Designing a nanobody against RlpA

The target is the probable endolytic peptidoglycan transglycosylase RlpA from Bacteroidota, possibly a single domain of it: MLTTRYIRNLTLLAGCLFCLCSCARKITESGKASYYADKFEGRRTASGEKFHQRKLTAAHRTLPFGTKVKVINLANGRSVKVRINDRGPFVQGRIIDLSKKGARKLGIINTGVAPVEIKYKKRK

The starting nanobody, numbered sequentially along its chain: QVQLQESGGGLVQAGGSLRLSCAASGRTISDLELGWYRQAPGKERELVATIFINGNTLYADSVRGRFTIARDNAKNTVYLQMNSLNPEDTAVYYCNAIRTYGGGSYADQYWGQGTQVTVSS

This is the structural model for those sequences.
Amino acid sequence: MLTTRYIRNLTLLAGCLFCLCSCARKITESGKASYYADKFEGRRTASGEKFHQRKLTAAHRTLPFGTKVKVINLANGRSVKVRINDRGPFVQGRIIDLSKKGARKLGIINTGVAPVEIKYKKRK
Amino acid sequence: QVQLQESGGGLVQAGGSLRLSCAASGRTISDLELGWYRQAPGKERELVATIFINGNTLYADSVRGRFTIARDNAKNTVYLQMNSLNPEDTAVYYCNAIRTYGGGSYADQYWGQGTQVTVSS
Repeated sequence: MLTTRYIRNLTLLAGCLFCLCSCARKITESGKASYYADKFEGRRTASGEKFHQRKLTAAHRTLPFGTKVKVINLANGRSVKVRINDRGPFVQGRIIDLSKKGARKLGIINTGVAPVEIKYKKRK
Repeated sequence: QVQLQESGGGLVQAGGSLRLSCAASGRTISDLELGWYRQAPGKERELVATIFINGNTLYADSVRGRFTIARDNAKNTVYLQMNSLNPEDTAVYYCNAIRTYGGGSYADQYWGQGTQVTVSS
């Protein structure tokens, strides 16, 4: 009985240590977001995959392809997670271009452009 | 084609206020995203404020609560009200207009020539 309680307490402490070690550094970037025109449907992105408005993907100038990014609309508080598969935007002040699906979830279809914050894990 | 002309810059003491104006010609501003950028000596140009077509705004953290961007479509002019100025606000201020189409995939960008703002301590 004493040994069982001792082992159970060690397991809880080890679990807490793993939680502490698993805390990842997140990077935050602020700027403007927009989304792709329908004429880009089916065109190749910079990653080589085909662009689809129905998929949760985005363009970023420098993030590695495949990076998962949380986008937060600062005007309405909505958020969406997207995967980087393209390069751009190159309009000053803009940091991310979303698929239409991403833009709809973020609530920016009618505005076209919105203030955002993006969050992603640091890669090294 | 859009021409932008800034005015209202100058020398002001810390704690003071200035209002910058940017008059547009060649196109109405009603369908343009408008903004102010600034560049201090030895630094990169940075966003100060944006006003979107729908009236939403975005401010740099360093100016939030002190600066206000506003548009007047009837006068074809965008303003930057700058209050509680400090020496770190010293820069050349540029007006910017962006015509966005194709969901943001395409943009025409227009810049003013800049106006100097100098804040003395």

All structures and binding effects here are computed, and none has been tested experimentally.

1. Does the nanobody gain or lose predicted affinity with valine in place of Leu58, in CDR2? It loses affinity. Valine is shorter and branches closer to the backbone, but neither design is placed reliably on the target, so contacts cannot explain the loss. The starting sequence remains the incumbent.

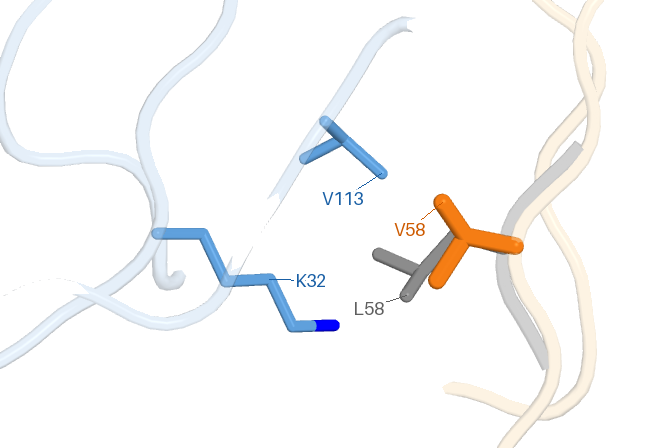
Valine in place of Leu58 near target Lys32 and Val113, with the old binder laid onto the new pose, the old side chain gray, the new one orange and target residues blue. Throughout, dashed lines are the polar contacts of just the one model drawn; a bond that most other predictions lack is treated as absent in the text.

2. Does aspartate in place of Gly104, in CDR3, tend to improve or spoil modelled binding? It tends to spoil it, and Gly104 stays. Aspartate adds charge and restricts a flexible backbone, though with both poses uncertain, the cause is unclear.

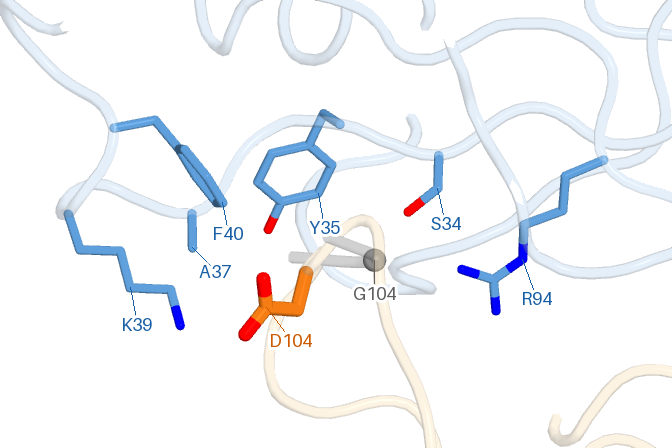
Aspartate in place of Gly104, with target Tyr35, Lys39, Phe40 and Arg94.

3. Is the target predicted to be bound less tightly with valine in place of Tyr106, in CDR3? No, more tightly, and this becomes the incumbent. A credible pose emerges, with Val106 grazing Lys39 and Phe40 in a helical part of the target. Such light contact suggests that shedding the bulky ring matters more than anything valine grips.

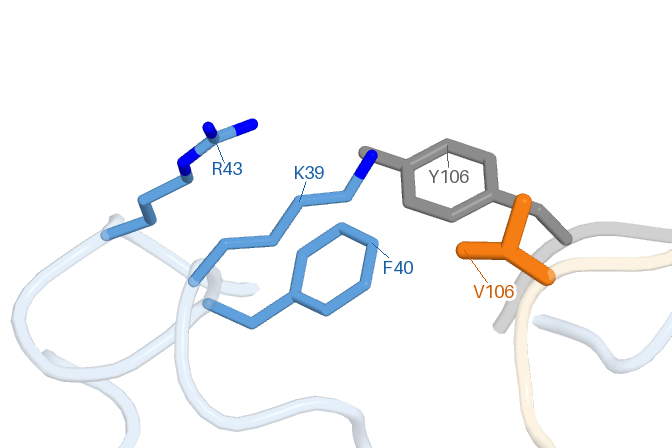
Valine in place of Tyr106, with target Lys39, Phe40 and Arg43.

4. Is predicted affinity gained or lost with glutamine in place of Asn54, in CDR2? It is lost, so asparagine stays. Asn54 only brushes target Thr111, yet lengthening its amide side chain by one carbon leaves the pose uncertain. That faint contact does little to explain the result.

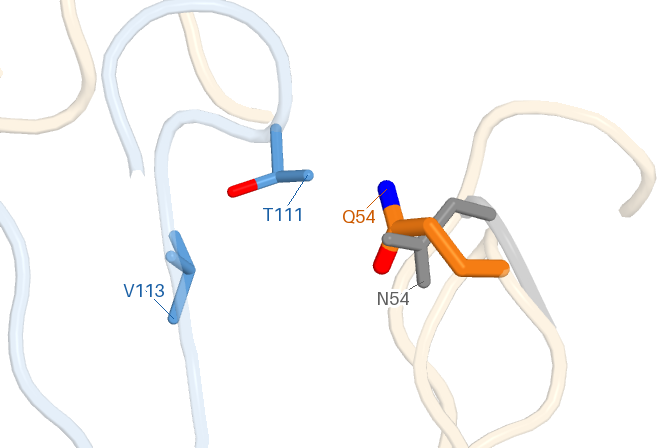
Glutamine in place of Asn54, with target Thr111 and Val113.

5. With Val106 now present, does aspartate in place of Gly104 help or harm modelled binding? It harms it greatly and is again discarded. The backbone of Gly104 hydrogen-bonds to target Arg94, while the variant has no dependable pose. Aspartate could in principle pair with arginine, but this CDR3 position may need glycine's small size or flexibility.

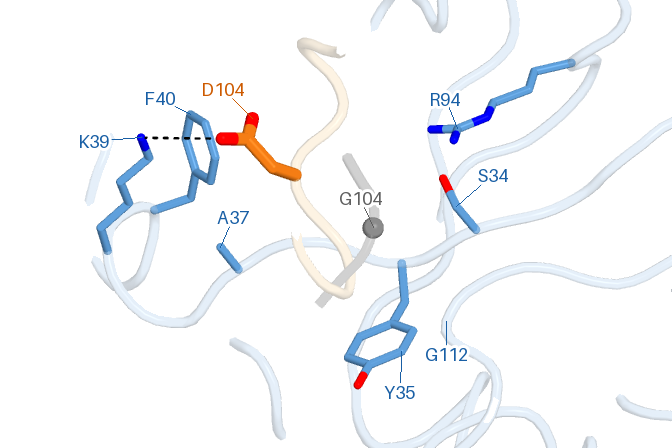
Aspartate in place of Gly104, with target Ser34, Tyr35, Phe40 and Arg94.

6. Is the target expected to be held less tightly with tyrosine in place of Gly102, in CDR3? Yes, less tightly, so glycine is kept. Gly102 has no consistent target contact at this stage, yet tyrosine unsettles the pose. The cost may lie in the shape of the loop.

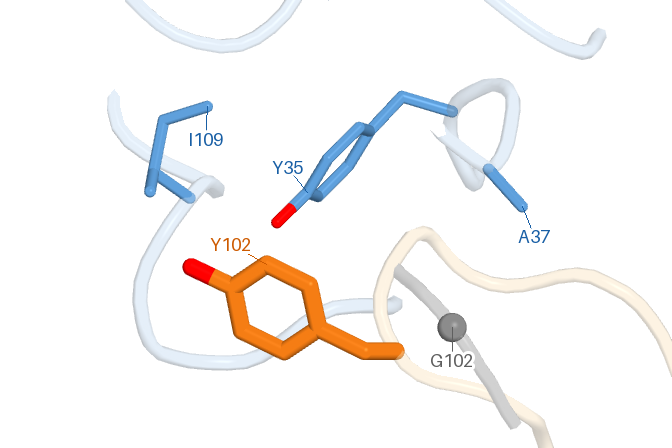
Tyrosine in place of Gly102, laid onto the earlier pose, with target Tyr35, Ala37 and Ile109.

7. Does leucine in place of Gln109, in CDR3, raise or lower predicted affinity? It lowers it sharply, and the incumbent stands. Gln109 rests against target Val91 and hydrogen-bonds to the backbone of target Gln92. Leucine's side chain cannot make that bond, which may be why the variant finds no reliable placement.

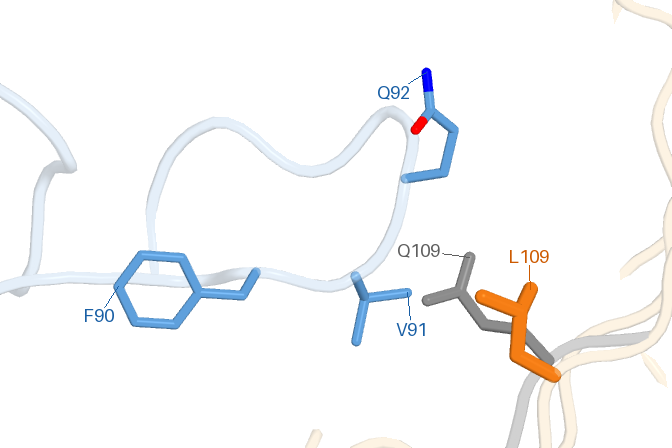
Leucine in place of Gln109, laid onto the earlier pose, with target Phe90, Val91 and Gln92.

8. Does isoleucine in place of Gly104 tend to improve or spoil modelled binding? It spoils it badly, and Gly104 remains. The pose with the backbone bond to target Arg94 gives way to an uncertain one. Since charged and hydrophobic replacements both fare poorly, this spot probably tolerates little side chain at all.

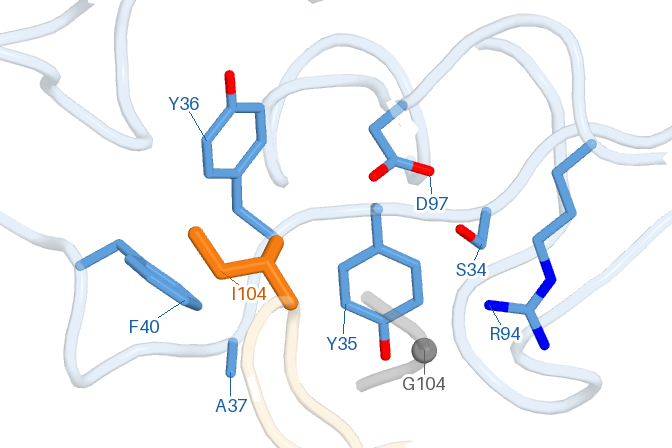
Isoleucine in place of Gly104, laid onto the earlier pose, with target Tyr35, Tyr36, Arg94 and Asp97.

9. Will predicted binding be looser with valine in place of Ile98, in CDR3? No, tighter, and the change is carried forward. Ile98 lies against target Val91, whereas valine, one carbon smaller, lightly touches both Val91 and Arg94. The trim may let the nanobody sit more comfortably against this target loop.

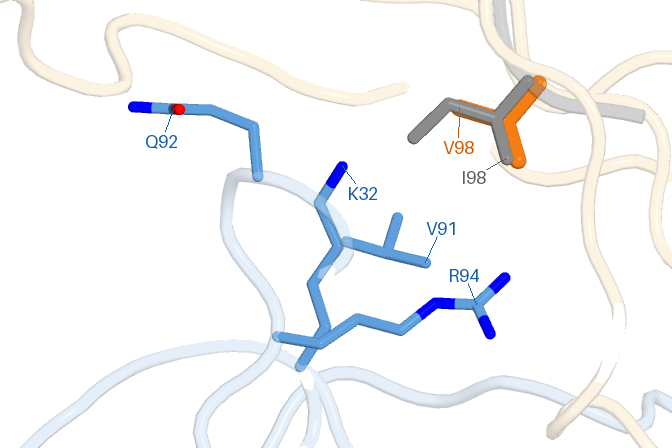
Valine in place of Ile98, with target Lys32, Val91, Gln92 and Arg94.

10. Does the design gain or lose computed affinity with tryptophan in place of Thr100, in CDR3? It loses a great deal, and the change is dropped. Thr100 hydrogen-bonds to target Arg94, but the tryptophan variant cannot be placed with confidence. The large ring plausibly crowds the site while removing arginine's partner.

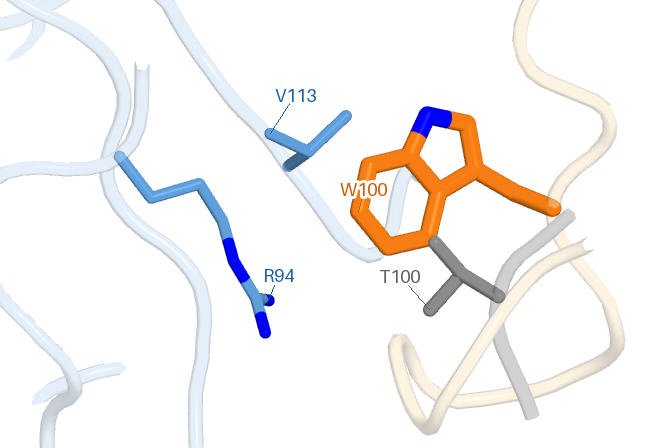
Tryptophan in place of Thr100, with target Arg94 and Val113.

11. Does asparagine in place of Thr100 improve or spoil modelled binding? It improves it, giving a new incumbent. Asparagine, also compact and polar, keeps the hydrogen bond to target Arg94, and the nanobody's Ser105 gains one to the backbone of target Tyr35. The benefit may come from better seating of CDR3.

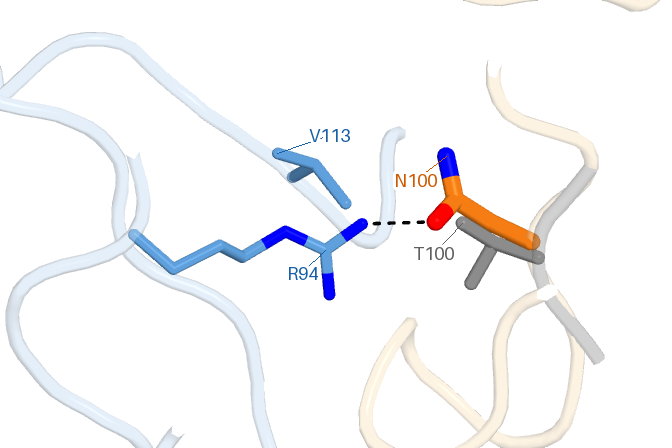
Asparagine in place of Thr100, with target Arg94 and Val113.

12. Is the target predicted to be bound less tightly with serine in place of Phe52, in CDR2? Yes, far less tightly, so Phe52 stays. Its ring lies against target Lys32, Val113, Ala114 and Pro115. Serine is probably too small and polar to cover this largely nonpolar patch, and the pose becomes unreliable.

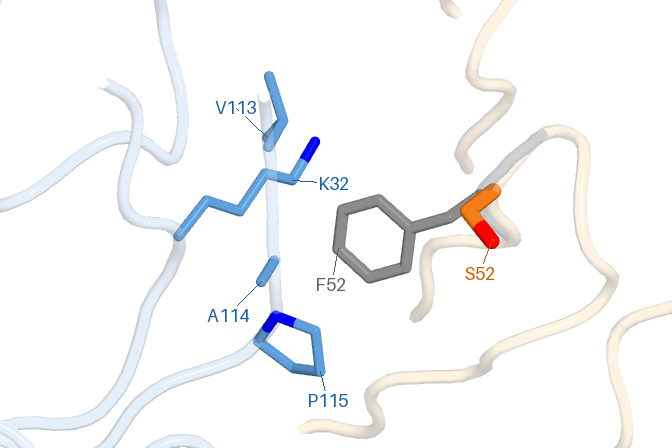
Serine in place of Phe52, laid onto the earlier pose, with target Lys32, Val113, Ala114 and Pro115.

13. Is predicted affinity gained or lost with tyrosine in place of Gln109? Much is lost, and the incumbent holds. Tyrosine still meets target Val91, and the nanobody's Arg45 now leans on target Gln92, but the hydrogen bond to the Gln92 backbone disappears. As with leucine, nonpolar contact seems a poor substitute for it.

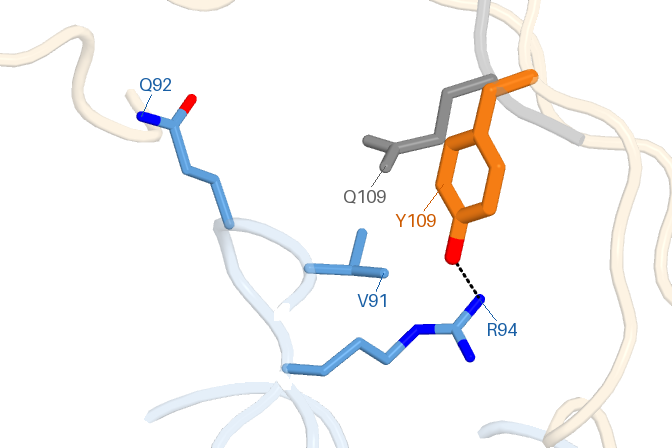
Tyrosine in place of Gln109, with target Val91, Gln92 and Arg94.

14. Does tyrosine in place of Phe52 help or harm modelled binding? It harms it severely and is not kept. Only a hydroxyl is added, yet no trustworthy pose remains. The patch from target Val113 to Pro115, beside Lys32, may offer that group neither room nor a partner. Together with serine, this suggests a need for a nonpolar ring.

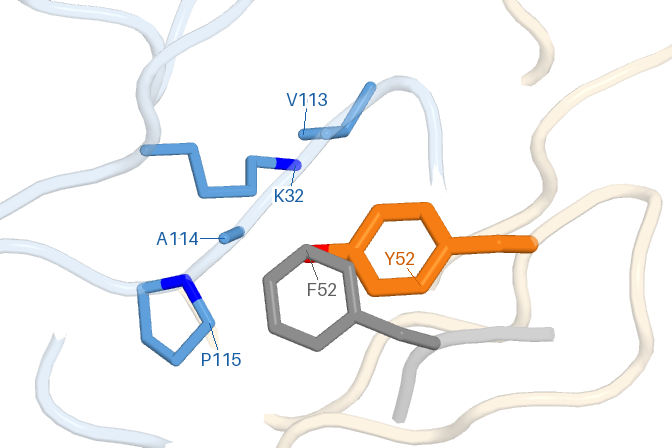
Tyrosine in place of Phe52, with target Lys32, Val113, Ala114 and Pro115.

15. Is the target expected to be held less tightly with glutamate in place of Gln109? No, more tightly, and this variant becomes the incumbent. Glutamate has nearly glutamine's shape and keeps both the contact with target Val91 and the bond to the Gln92 backbone. Unchanged contacts leave the gain unexplained, although a carboxylate is a strong hydrogen-bond acceptor and may suit this lysine- and arginine-rich target.

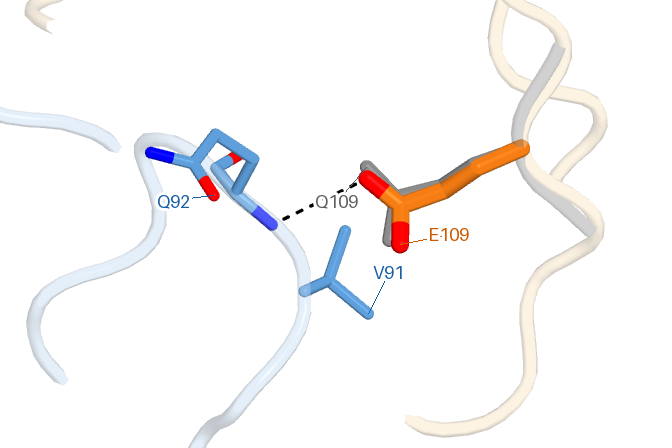
Glutamate in place of Gln109, with target Val91 and Gln92.

16. Does phenylalanine in place of Ser105, in CDR3, raise or lower predicted affinity? It lowers it steeply, so serine is retained. Ser105 hydrogen-bonds to the backbones of target Tyr35 and Ala37 and touches Tyr36. Phenylalanine contacts target Tyr36, Phe40 and Arg43 but makes none of those bonds. The nanobody also loses Leu47's contact with target Lys32, Asn100's with target Val113, and Gly103's backbone bond to target Tyr35, suggesting that the ring displaces the wider interface.

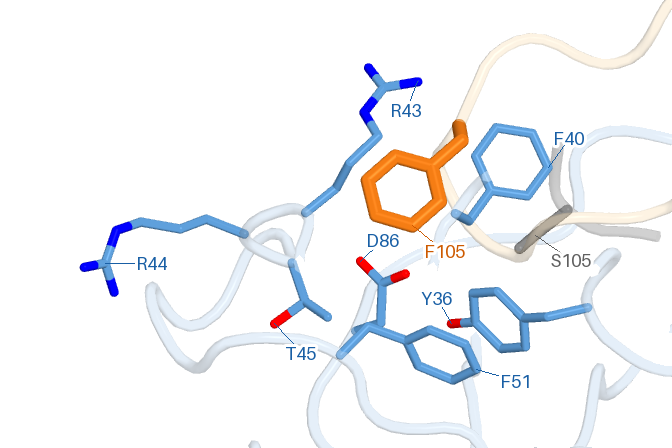
Phenylalanine in place of Ser105, with the old binder laid onto the new pose and target Tyr36, Phe40 and Arg43 drawn.

The best design comes from round 15 and carries Val98, Asn100, Val106 and Glu109, all in CDR3. It is predicted to bind far better than the start, with moderate confidence in its interface.

Its sequence is: QVQLQESGGGLVQAGGSLRLSCAASGRTISDLELGWYRQAPGKERELVATIFINGNTLYADSVRGRFTIARDNAKNTVYLQMNSLNPEDTAVYYCNAVRNYGGGSVADEYWGQGTQVTVSS

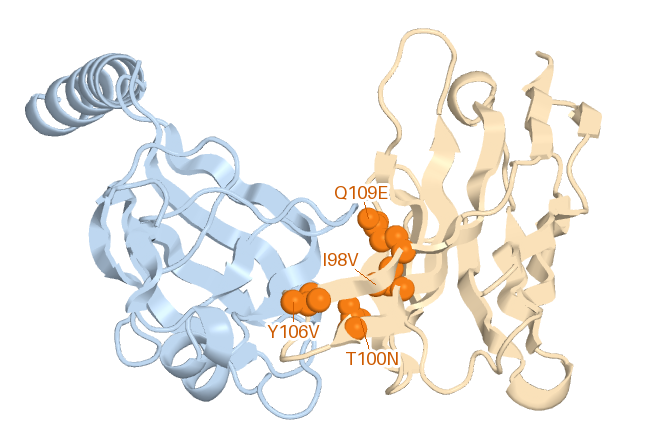
The whole final complex, with the target pale blue, the nanobody pale orange and the side chains that differ from the start as orange spheres.

The predictions favor a slim CDR3 that hydrogen-bonds to the target's backbone. The nanobody's Gly102, Gly103 and Ser105 do this along target Tyr35 and Ala37, while the backbone of Gly104 and a compact polar residue at 100, preferably asparagine, engage target Arg94. Valine suits nanobody positions 98 and 106. Position 109 favors glutamate, which reaches the backbone of target Gln92 while resting on Val91.

Outside CDR3, the models favor phenylalanine at 52 against target Lys32 and Val113 to Pro115, along with Leu58, which meets target Gly31 and Pro115, and asparagine at 54. The nanobody's Glu33 forms salt bridges with target Lys32 and Arg94, its Tyr37, Leu47 and Thr50 surround that lysine, and its Tyr37 and Trp111 contact target Gln92, though these five nanobody positions go untested.

The changes that the predictions argue against are bulky rings at nanobody positions 100, 102, 105 and 106, added side chains at 104, hydroxyl-bearing replacements for Phe52, and anything at 109 that gives up the hydrogen bond to the target's backbone.